# Mutations in a minibinder against a Bacilli cupin domain

The binder covers a surface made mostly of loops on a cupin type-2 domain-containing protein from Bacilli. This surface combines a glycine-containing stretch of backbone with several aromatic side chains and a few charged ones.

Target sequence: MKQPAKITIKTFIFQDNGSIPNHPTYPLLLYKNVITSADNPKAVLAENNWLGQWRGGIAPYHHYHSNSHEVLIVVNGAAQVQLGGEQGERVQIEQGDTIILPAGFGHKLIESSTDFSVIGAYPNGQSYDFYYGKKNERPENLENIKKVPLPDNDPLFGRTGPLFTYWADEK

Starting minibinder, 63 residues: MKKKYKTVIMPLPDDEELREVMYAFLSEFFGEPVDEEKQTELENGTAMFRSENADEDDILEFQ

This is the structural model for those sequences.
């Protein structure tokens, strides 16, 4: 992996829009081109206890997980994704990028190359829910989001990784 | 000739509009229709699609 001092880290913060809650304090983190051809993404994630790994794509409708954080590593191709709800931001992602989504953060596939593929994982392999921005998800979804703990490790860089620069609990 | 298949695993949303969006996406992604039989298979948890991709990962999720 490229060292943290040599990667571009983009952050995204969106307010609760009445449908997609997003996260009240943690930004979505995008590590640009951090994974190299020498890396084994599944092994790196497992070493950092980001488990429950799957491979595939991003769903073409807005959704979020209220009870877990998520990491997506782009292993092939490229995509455009809508982040933070329908009024959020469209972002281009490509092979080598890593996206770290805090609980509640909305995401949707807009378009992709035919070979687009990600690996997804969750802290401690947390079993995760699916929410779509419907009114009856509240207030349970908001309560869940507040309860999701800070992960023990950055998914790529461990206990001292850049995640902890941006995801800081009040102390 | 031998054809390769990918197994799609995903929870489908209860919302019918979102289900139709996913069916249209999968139809375009795999290049084959998602008929009522395939929709029933997806509702039951898994469906098989033809794929010419020589990828070793035979199970795909869409989240």
């Amino acid at each position: 992996m490229k060292q943290p001092a040599k990667i571009t880290i983009k952050t995204f913060i969106f307010q609760d829009n009445g449908s997609i809650p997003n996260h009240p304090t943690y930004p979505l983190l995008l590590y640009k081109n951090v994974i190299t051809s020498a890396d084994n993404p599944k092994a790196v994630l497992a070493e950092n206890n980001w488990l429950g790994q799957w491979r595939g794509g991003i769903a073409p409708y807005h959704h979020y997980h209220s009870n877990s954080h998520e990491v997506l590593i782009v292993v092939n191709g490229a995509a455009q994704v809508q982040l933070g709800g329908e009024q959020g931001e469209r972002v281009q992602i490509e092979q080598g990028d890593t996206i770290i989504l805090p609980a509640g953060f909305g995401h949707k596939l807009i378009e992709s190359s035919t070979d687009f593929s990600v690996i997804g994982a969750y802290p401690n392999g947390q079993s995760y829910d699916f929410y779509y921005g419907k009114k009856n998800e509240r207030p349970e979804n908001l309560e869940n989001i507040k309860k999701v703990p800070l992960p023990d490790n950055d998914p790529l860089f461990g206990r001292t990784g850049p995640l902890f620069t941006y995801w800081a609990d009040e102390k | 000739m031998k054809k390769k298949y990918k197994t799609v695993i995903m929870p489908l949303p209860d919302d019918e509009e979102l289900r139709e969006v996913m069916y249209a996406f999968l139809s375009e992604f795999f290049g084959e229709p998602v008929d009522e039989e395939k929709q029933t298979e997806l509702e039951n948890g898994t469906a098989m699609f033809r794929s010419e991709n020589a990828d070793e990962d035979d199970i795909l999720e869409f989240q």

All structures here are computer models, and every effect on binding is predicted from them, not measured. Each design is compared with the parent sequence, meaning the best one up to that point. Mutations are always in the binder.

Design 1. F25Y and F62W alter two phenylalanines: F25, in helix 1, rests against target P60 and L109, and F62, in strand 4, lies on target G57. The predicted change in binding is negligible, and the parent sequence stays. Y25 keeps both contacts, while W62 also reaches target I58. Both sites appear to tolerate these larger rings.

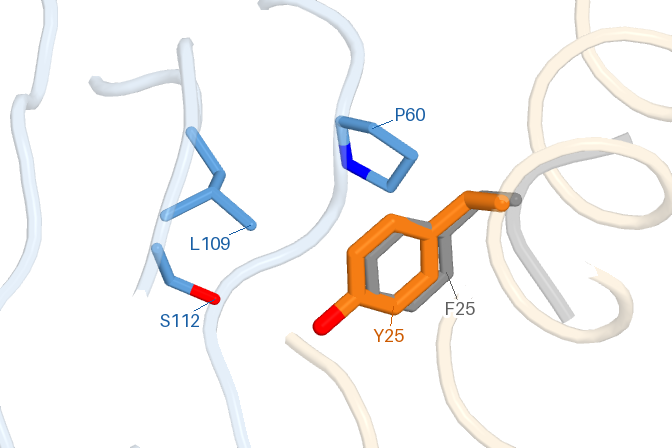
F25Y beside target P60 and L109, with the old side chain gray, the new one orange and target residues blue. Here and below, any dashes link polar atoms that lie close in one sampled model; only those that persist from model to model count as bonds in the text.

Design 2. F25V and F62S put small side chains in place of the same rings, which cover target P60, L109 and G57. In the model, this variant looks like a far worse binder than the parent sequence. No reliable bound arrangement emerges. Lost aromatic packing is a plausible cause, though the two mutations cannot be separated.

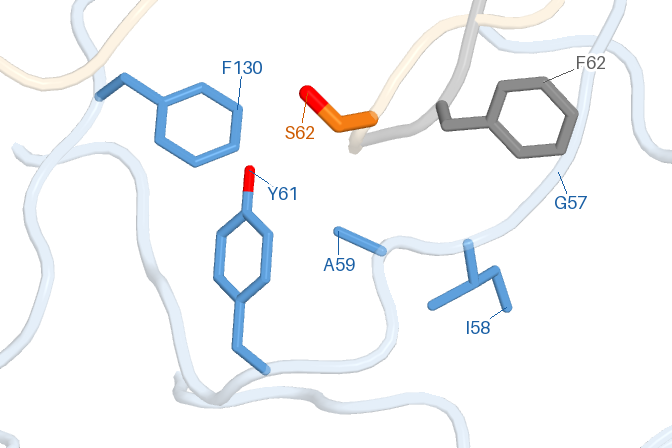
F62S with target G57, I58 and A59.

Design 3. M22A shortens a helix 1 residue touching target A59, P60 and Y61. E61V replaces a strand 4 glutamate that lies against target W54 and forms backbone hydrogen bonds with target R55 and G57. Predicted binding improves, and this becomes the parent sequence. A22 only grazes target Y61, but binder M10 takes up the contacts M22 had. V61 keeps the glutamate's contacts; valine favors strands and may be a better neighbor for tryptophan. Either mutation could be responsible.

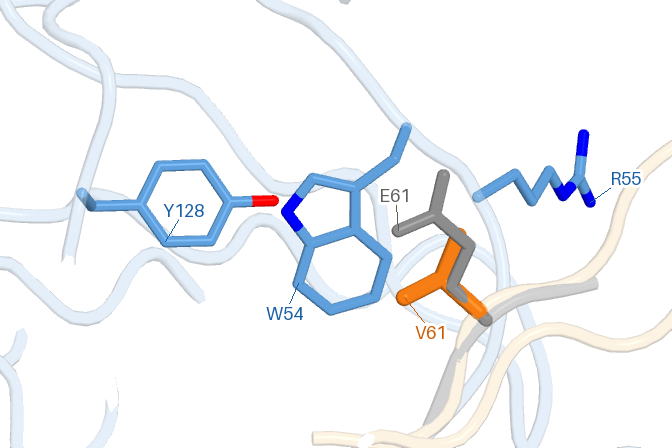
E61V with target W54, R55 and Y128.

Design 4. L12I changes a loop residue that skims target Y61 and Y132, and F25V removes the ring on target P60 and L109. The variant loses much of its predicted affinity and is dropped. I12 stays peripheral, while V25 no longer reaches target L109 and the salt bridge from binder D57 to target R55 disappears. Valine may be too short to span this hydrophobic patch.

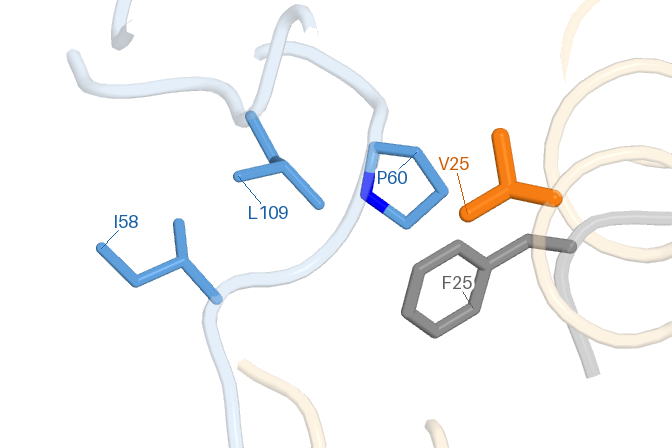
F25V with target I58, P60 and L109.

Design 5. I59M and F62S alter strand 4, where I59 brushes target R55 and F62 covers target G57. On this prediction, the pair would make binding far weaker, so the parent sequence stands. M59 has no lasting contact, and S62 makes only glancing ones. Some contacts form elsewhere, but they probably cannot replace the broad face of a ring.

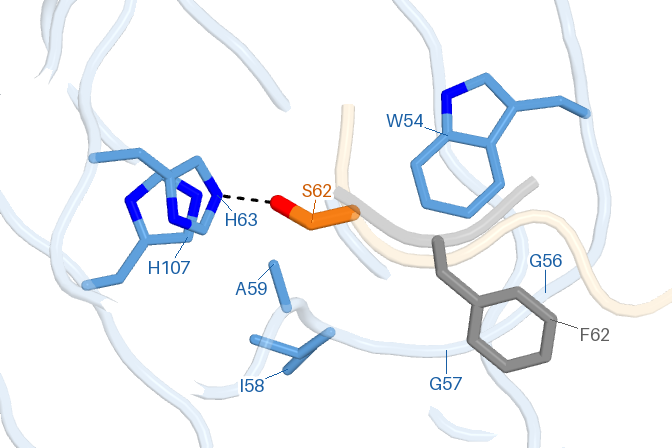
F62S with target W54, G57, I58 and A59.

Design 6. F25W enlarges the ring on target P60 and L109. Q63W replaces the terminal glutamine, which nestles among target W54, Y128 and F130 and hydrogen-bonds to target Y122 and Y128. The computed result is a large decrease in binding, and neither mutation is kept. Both tryptophans retain the old packing partners, but the bond to target Y122 is gone. That loss, or the extra bulk at either site, may be the cause.

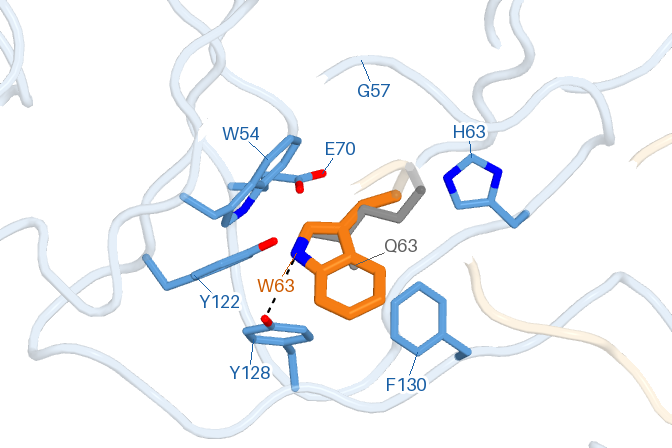
Q63W with target W54, Y122, Y128 and F130.

Design 7. V61S and F62D put polar groups where strand 4 meets target W54 and G57. The modelled variant looks like a much poorer binder than the parent sequence and is set aside. It cannot be placed on the target with confidence. The strand likely needs its hydrophobic side chains, and burying a charged aspartate would be costly.

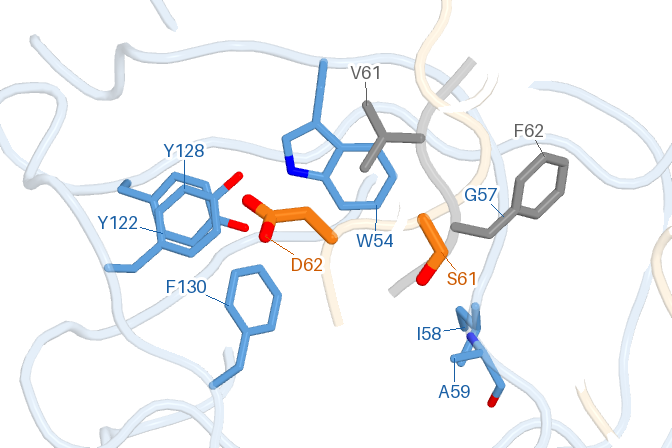
V61S and F62D overlaid on the parent's pose, near target W54, G57 and I58.

Design 8. T46R changes a strand 3 residue with no stable target contact, and L60Y changes a strand 4 residue that just reaches target R55 and G56. With this pair, modelled binding improves, and both mutations join the parent sequence. Y60 lies against target R55, G56 and S117, while R46 remains unengaged in this model. The contacts point to tyrosine, whose flat ring suits exposed glycine backbone, but neither mutation is tested alone.

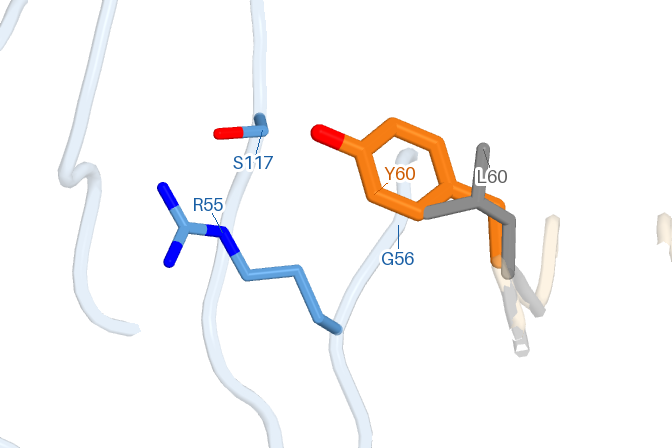
L60Y with target R55, G56 and S117.

Design 9. M10I replaces a strand 1 residue now only lightly touching target P60 and Y61, and V61I enlarges the side chain on target W54. The variant gains predicted affinity and becomes the parent sequence. I10 settles against target Y61, and I61 preserves the packing and backbone bonds of V61. Isoleucine suits strands and may fit either site more snugly.

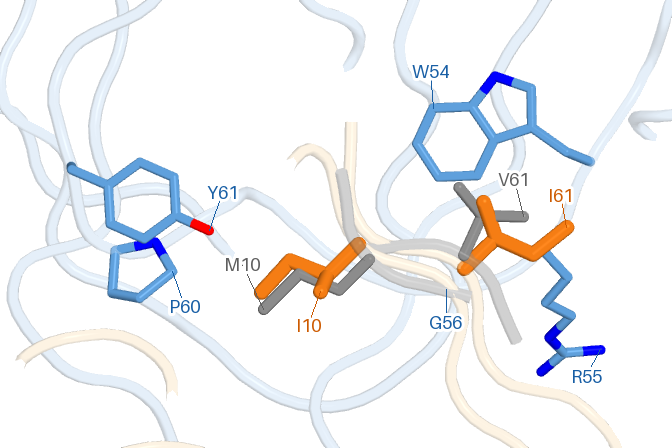
V61I and M10I with target W54, R55, P60 and Y61.

Design 10. L18A trims a helix 1 contact with target Y61. Y60I removes a tyrosine that now lies on target G56 and G57 and hydrogen-bonds to the backbone of target G56 and F116. The pair is expected to weaken binding and is not kept. A18 still meets target Y61, but I60 makes only faint contact. Losing the tyrosine's ring and hydroxyl is the likelier explanation.

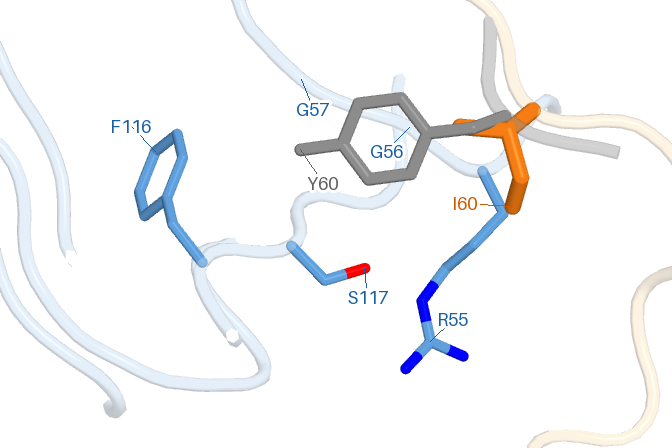
Y60I with target G56, G57 and F116.

Design 11. P13L changes a loop proline against target Y61 and Y132, and F62H changes the ring now spanning target G57, I58 and A59. Predicted binding shows a large decrease, leaving the parent sequence in place. L13 keeps its partners, but H62 shifts to target A59 and P60, and binder P11 loses its backbone hydrogen bond to target Y61. A looser loop and a more polar ring could both contribute.

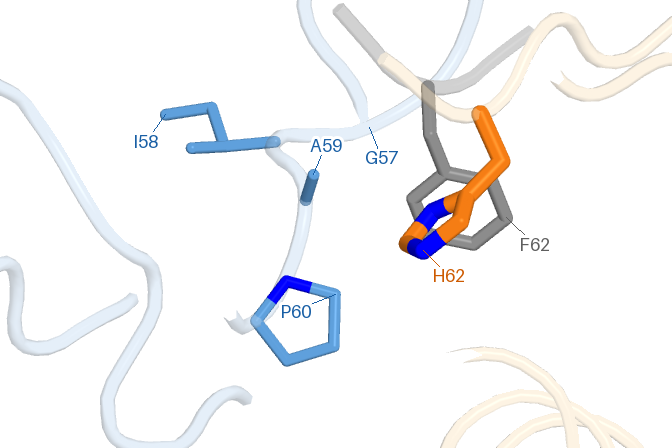
F62H with target G57, I58, A59 and P60.

Design 12. L12Y alters the marginal contact with target Y61 and Y132, and F25S takes the ring off target P60 and L109. By prediction, this is a worse binder than the parent sequence, which stays. Y12 finds no steady partner, and S25 misses target L109, again suggesting that reach matters. The contacts do not explain why the decline is milder than in design 4.

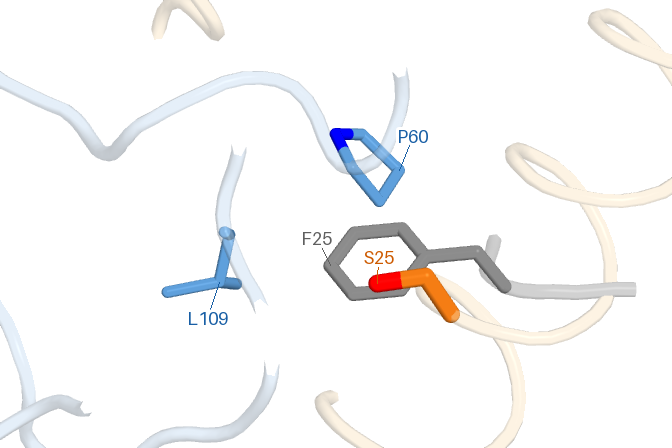
F25S with target P60 and L109.

Design 13. P11I replaces a strand 1 proline that sits on target A59 and F130, while L12S shrinks its neighbor near target Y61 and Y132. Computed binding suffers badly, and the pair is discarded. I11 keeps target F130 and the backbone bond to target Y61 but loses target A59; S12 only skims target Y132. Proline's compact, rigid ring may help seat this segment.

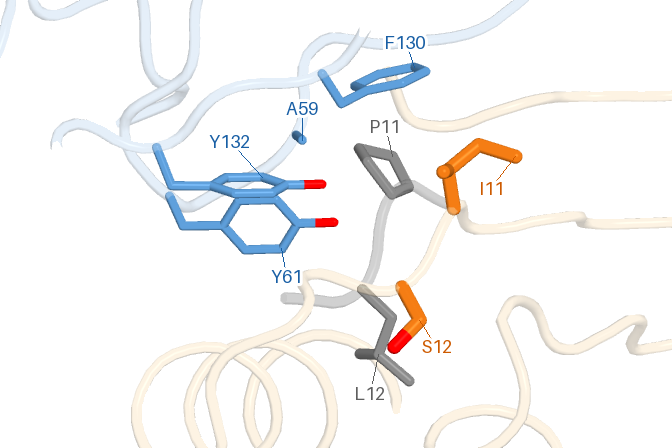
P11I and L12S with target A59, Y61, F130 and Y132.

Design 14. P13W adds bulk against target Y61 and Y132, and Q63L removes the amide from the residue bonded to target Y122 and Y128. The variant loses a great deal of predicted affinity and is not carried forward. Its placement is too uncertain to read contacts from. Leucine's inability to form side-chain hydrogen bonds, or crowding by tryptophan, could be to blame.

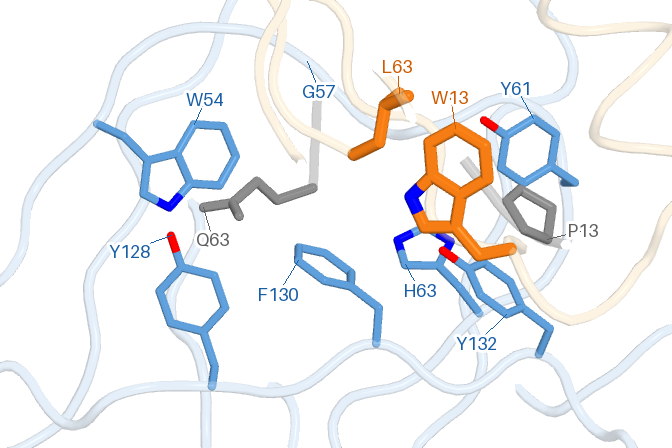
Q63L and P13W overlaid on the parent's pose, near target W54, Y61, Y128 and Y132.

Design 15. I10F puts a ring at the contact with target Y61, and F62Y adds a hydroxyl to the ring over target G57, I58 and A59. On this prediction, binding would be weaker, so the parent sequence holds. F10 adds target P60, while Y62 retains only target G57. The hydroxyl may displace that ring, though a cost from F10 is also possible.

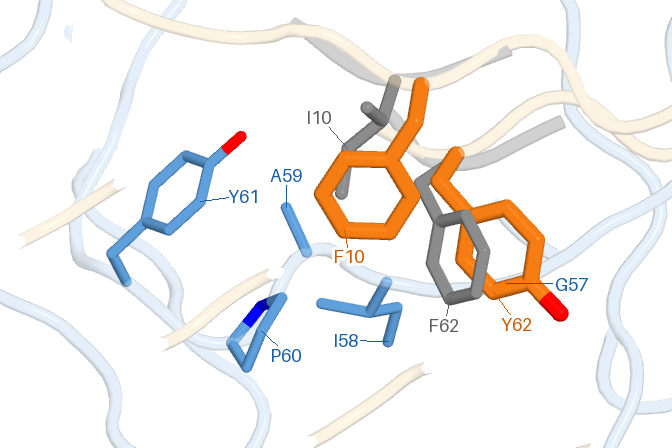
F62Y and I10F with target G57, I58, A59, P60 and Y61.

Design 16. V21L lengthens a helix 1 residue on target Y61, and Y60Q replaces the tyrosine bonded to target G56 and F116. The predicted effect is a decrease in binding, and neither is adopted. L21 scarcely meets target Y61, and Q60 touches target G56 without either hydrogen bond. Polarity alone seems a poor substitute for tyrosine's shape and reach.

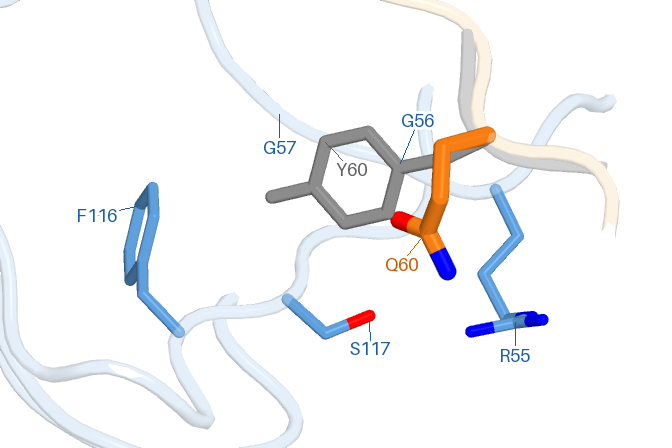
Y60Q with target G56, G57 and F116.

Design 17. F62T shrinks the side chain across target G57, I58 and A59, and Q63W enlarges the one among target W54, Y122, Y128 and F130. The model makes this a far worse binder than the parent sequence, which is retained. T62 hardly reaches its partners, and W63 again lacks the bond to target Y122. Both losses probably matter.

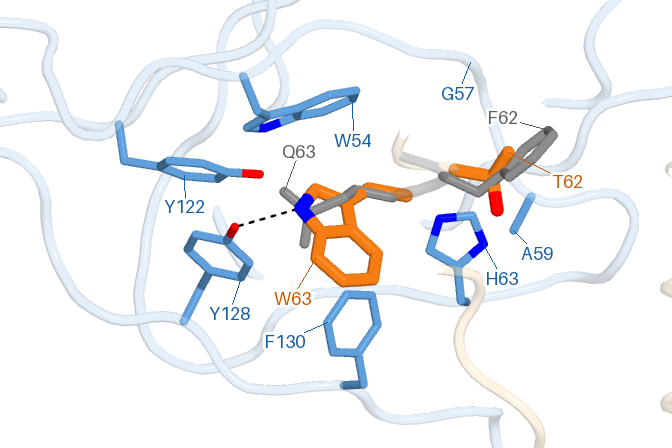
Q63W and F62T with target W54, G57, A59, Y122 and Y128.

Design 18. L18V shortens a contact with target Y61, and F62N puts an amide in place of the ring on target G57, I58 and A59. Expected binding suffers severely, and the parent sequence is unchanged. The model yields no dependable complex. The result fits the other designs with small polar residues at binder position 62, although L18V may contribute.

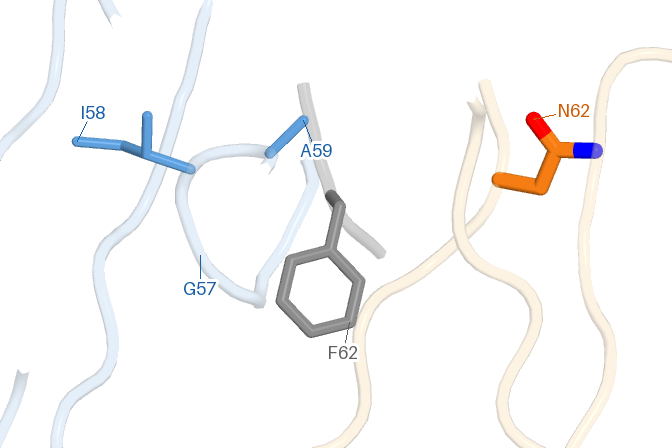
F62N overlaid on the parent's pose, near target G57, I58 and A59.

The best overall is design 9, which differs from the start by M10I, M22A, T46R, L60Y and E61I. It is predicted to bind far better than the starting minibinder, through a confidently modelled interface in which binder R46 also touches target F130.

Final sequence: MKKKYKTVIIPLPDDEELREVAYAFLSEFFGEPVDEEKQTELENGRAMFRSENADEDDIYIFQ

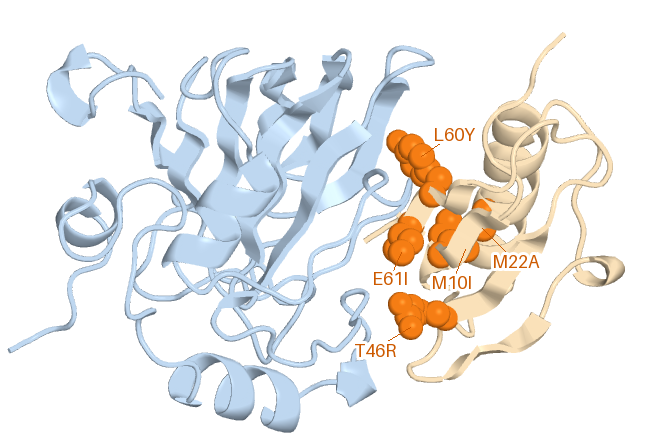
The final complex, with the target pale blue, the binder pale orange and side chains that differ from the start as orange spheres.

The predictions favor a binder whose strand 4 pairs with the backbone of target R55 and G57. Along that strand, they prefer tyrosine at 60 to bond with target backbone, a branched hydrophobic residue at 61 against target W54, phenylalanine or possibly tryptophan at 62, and glutamine at 63 to bond with target Y122 and Y128. Elsewhere on the binder, they favor phenylalanine or tyrosine at 25, spanning target P60 and L109, isoleucine at 10 with alanine at 22 beside target Y61, and prolines at 11 and 13 against the target's aromatic rings.

Because the mutations come in pairs, each of these preferences is an inference. The changes the predictions disfavor are small side chains at binder position 25, small or polar ones at 62, hydrophobic replacements at 63, and removal of Y60 or either proline.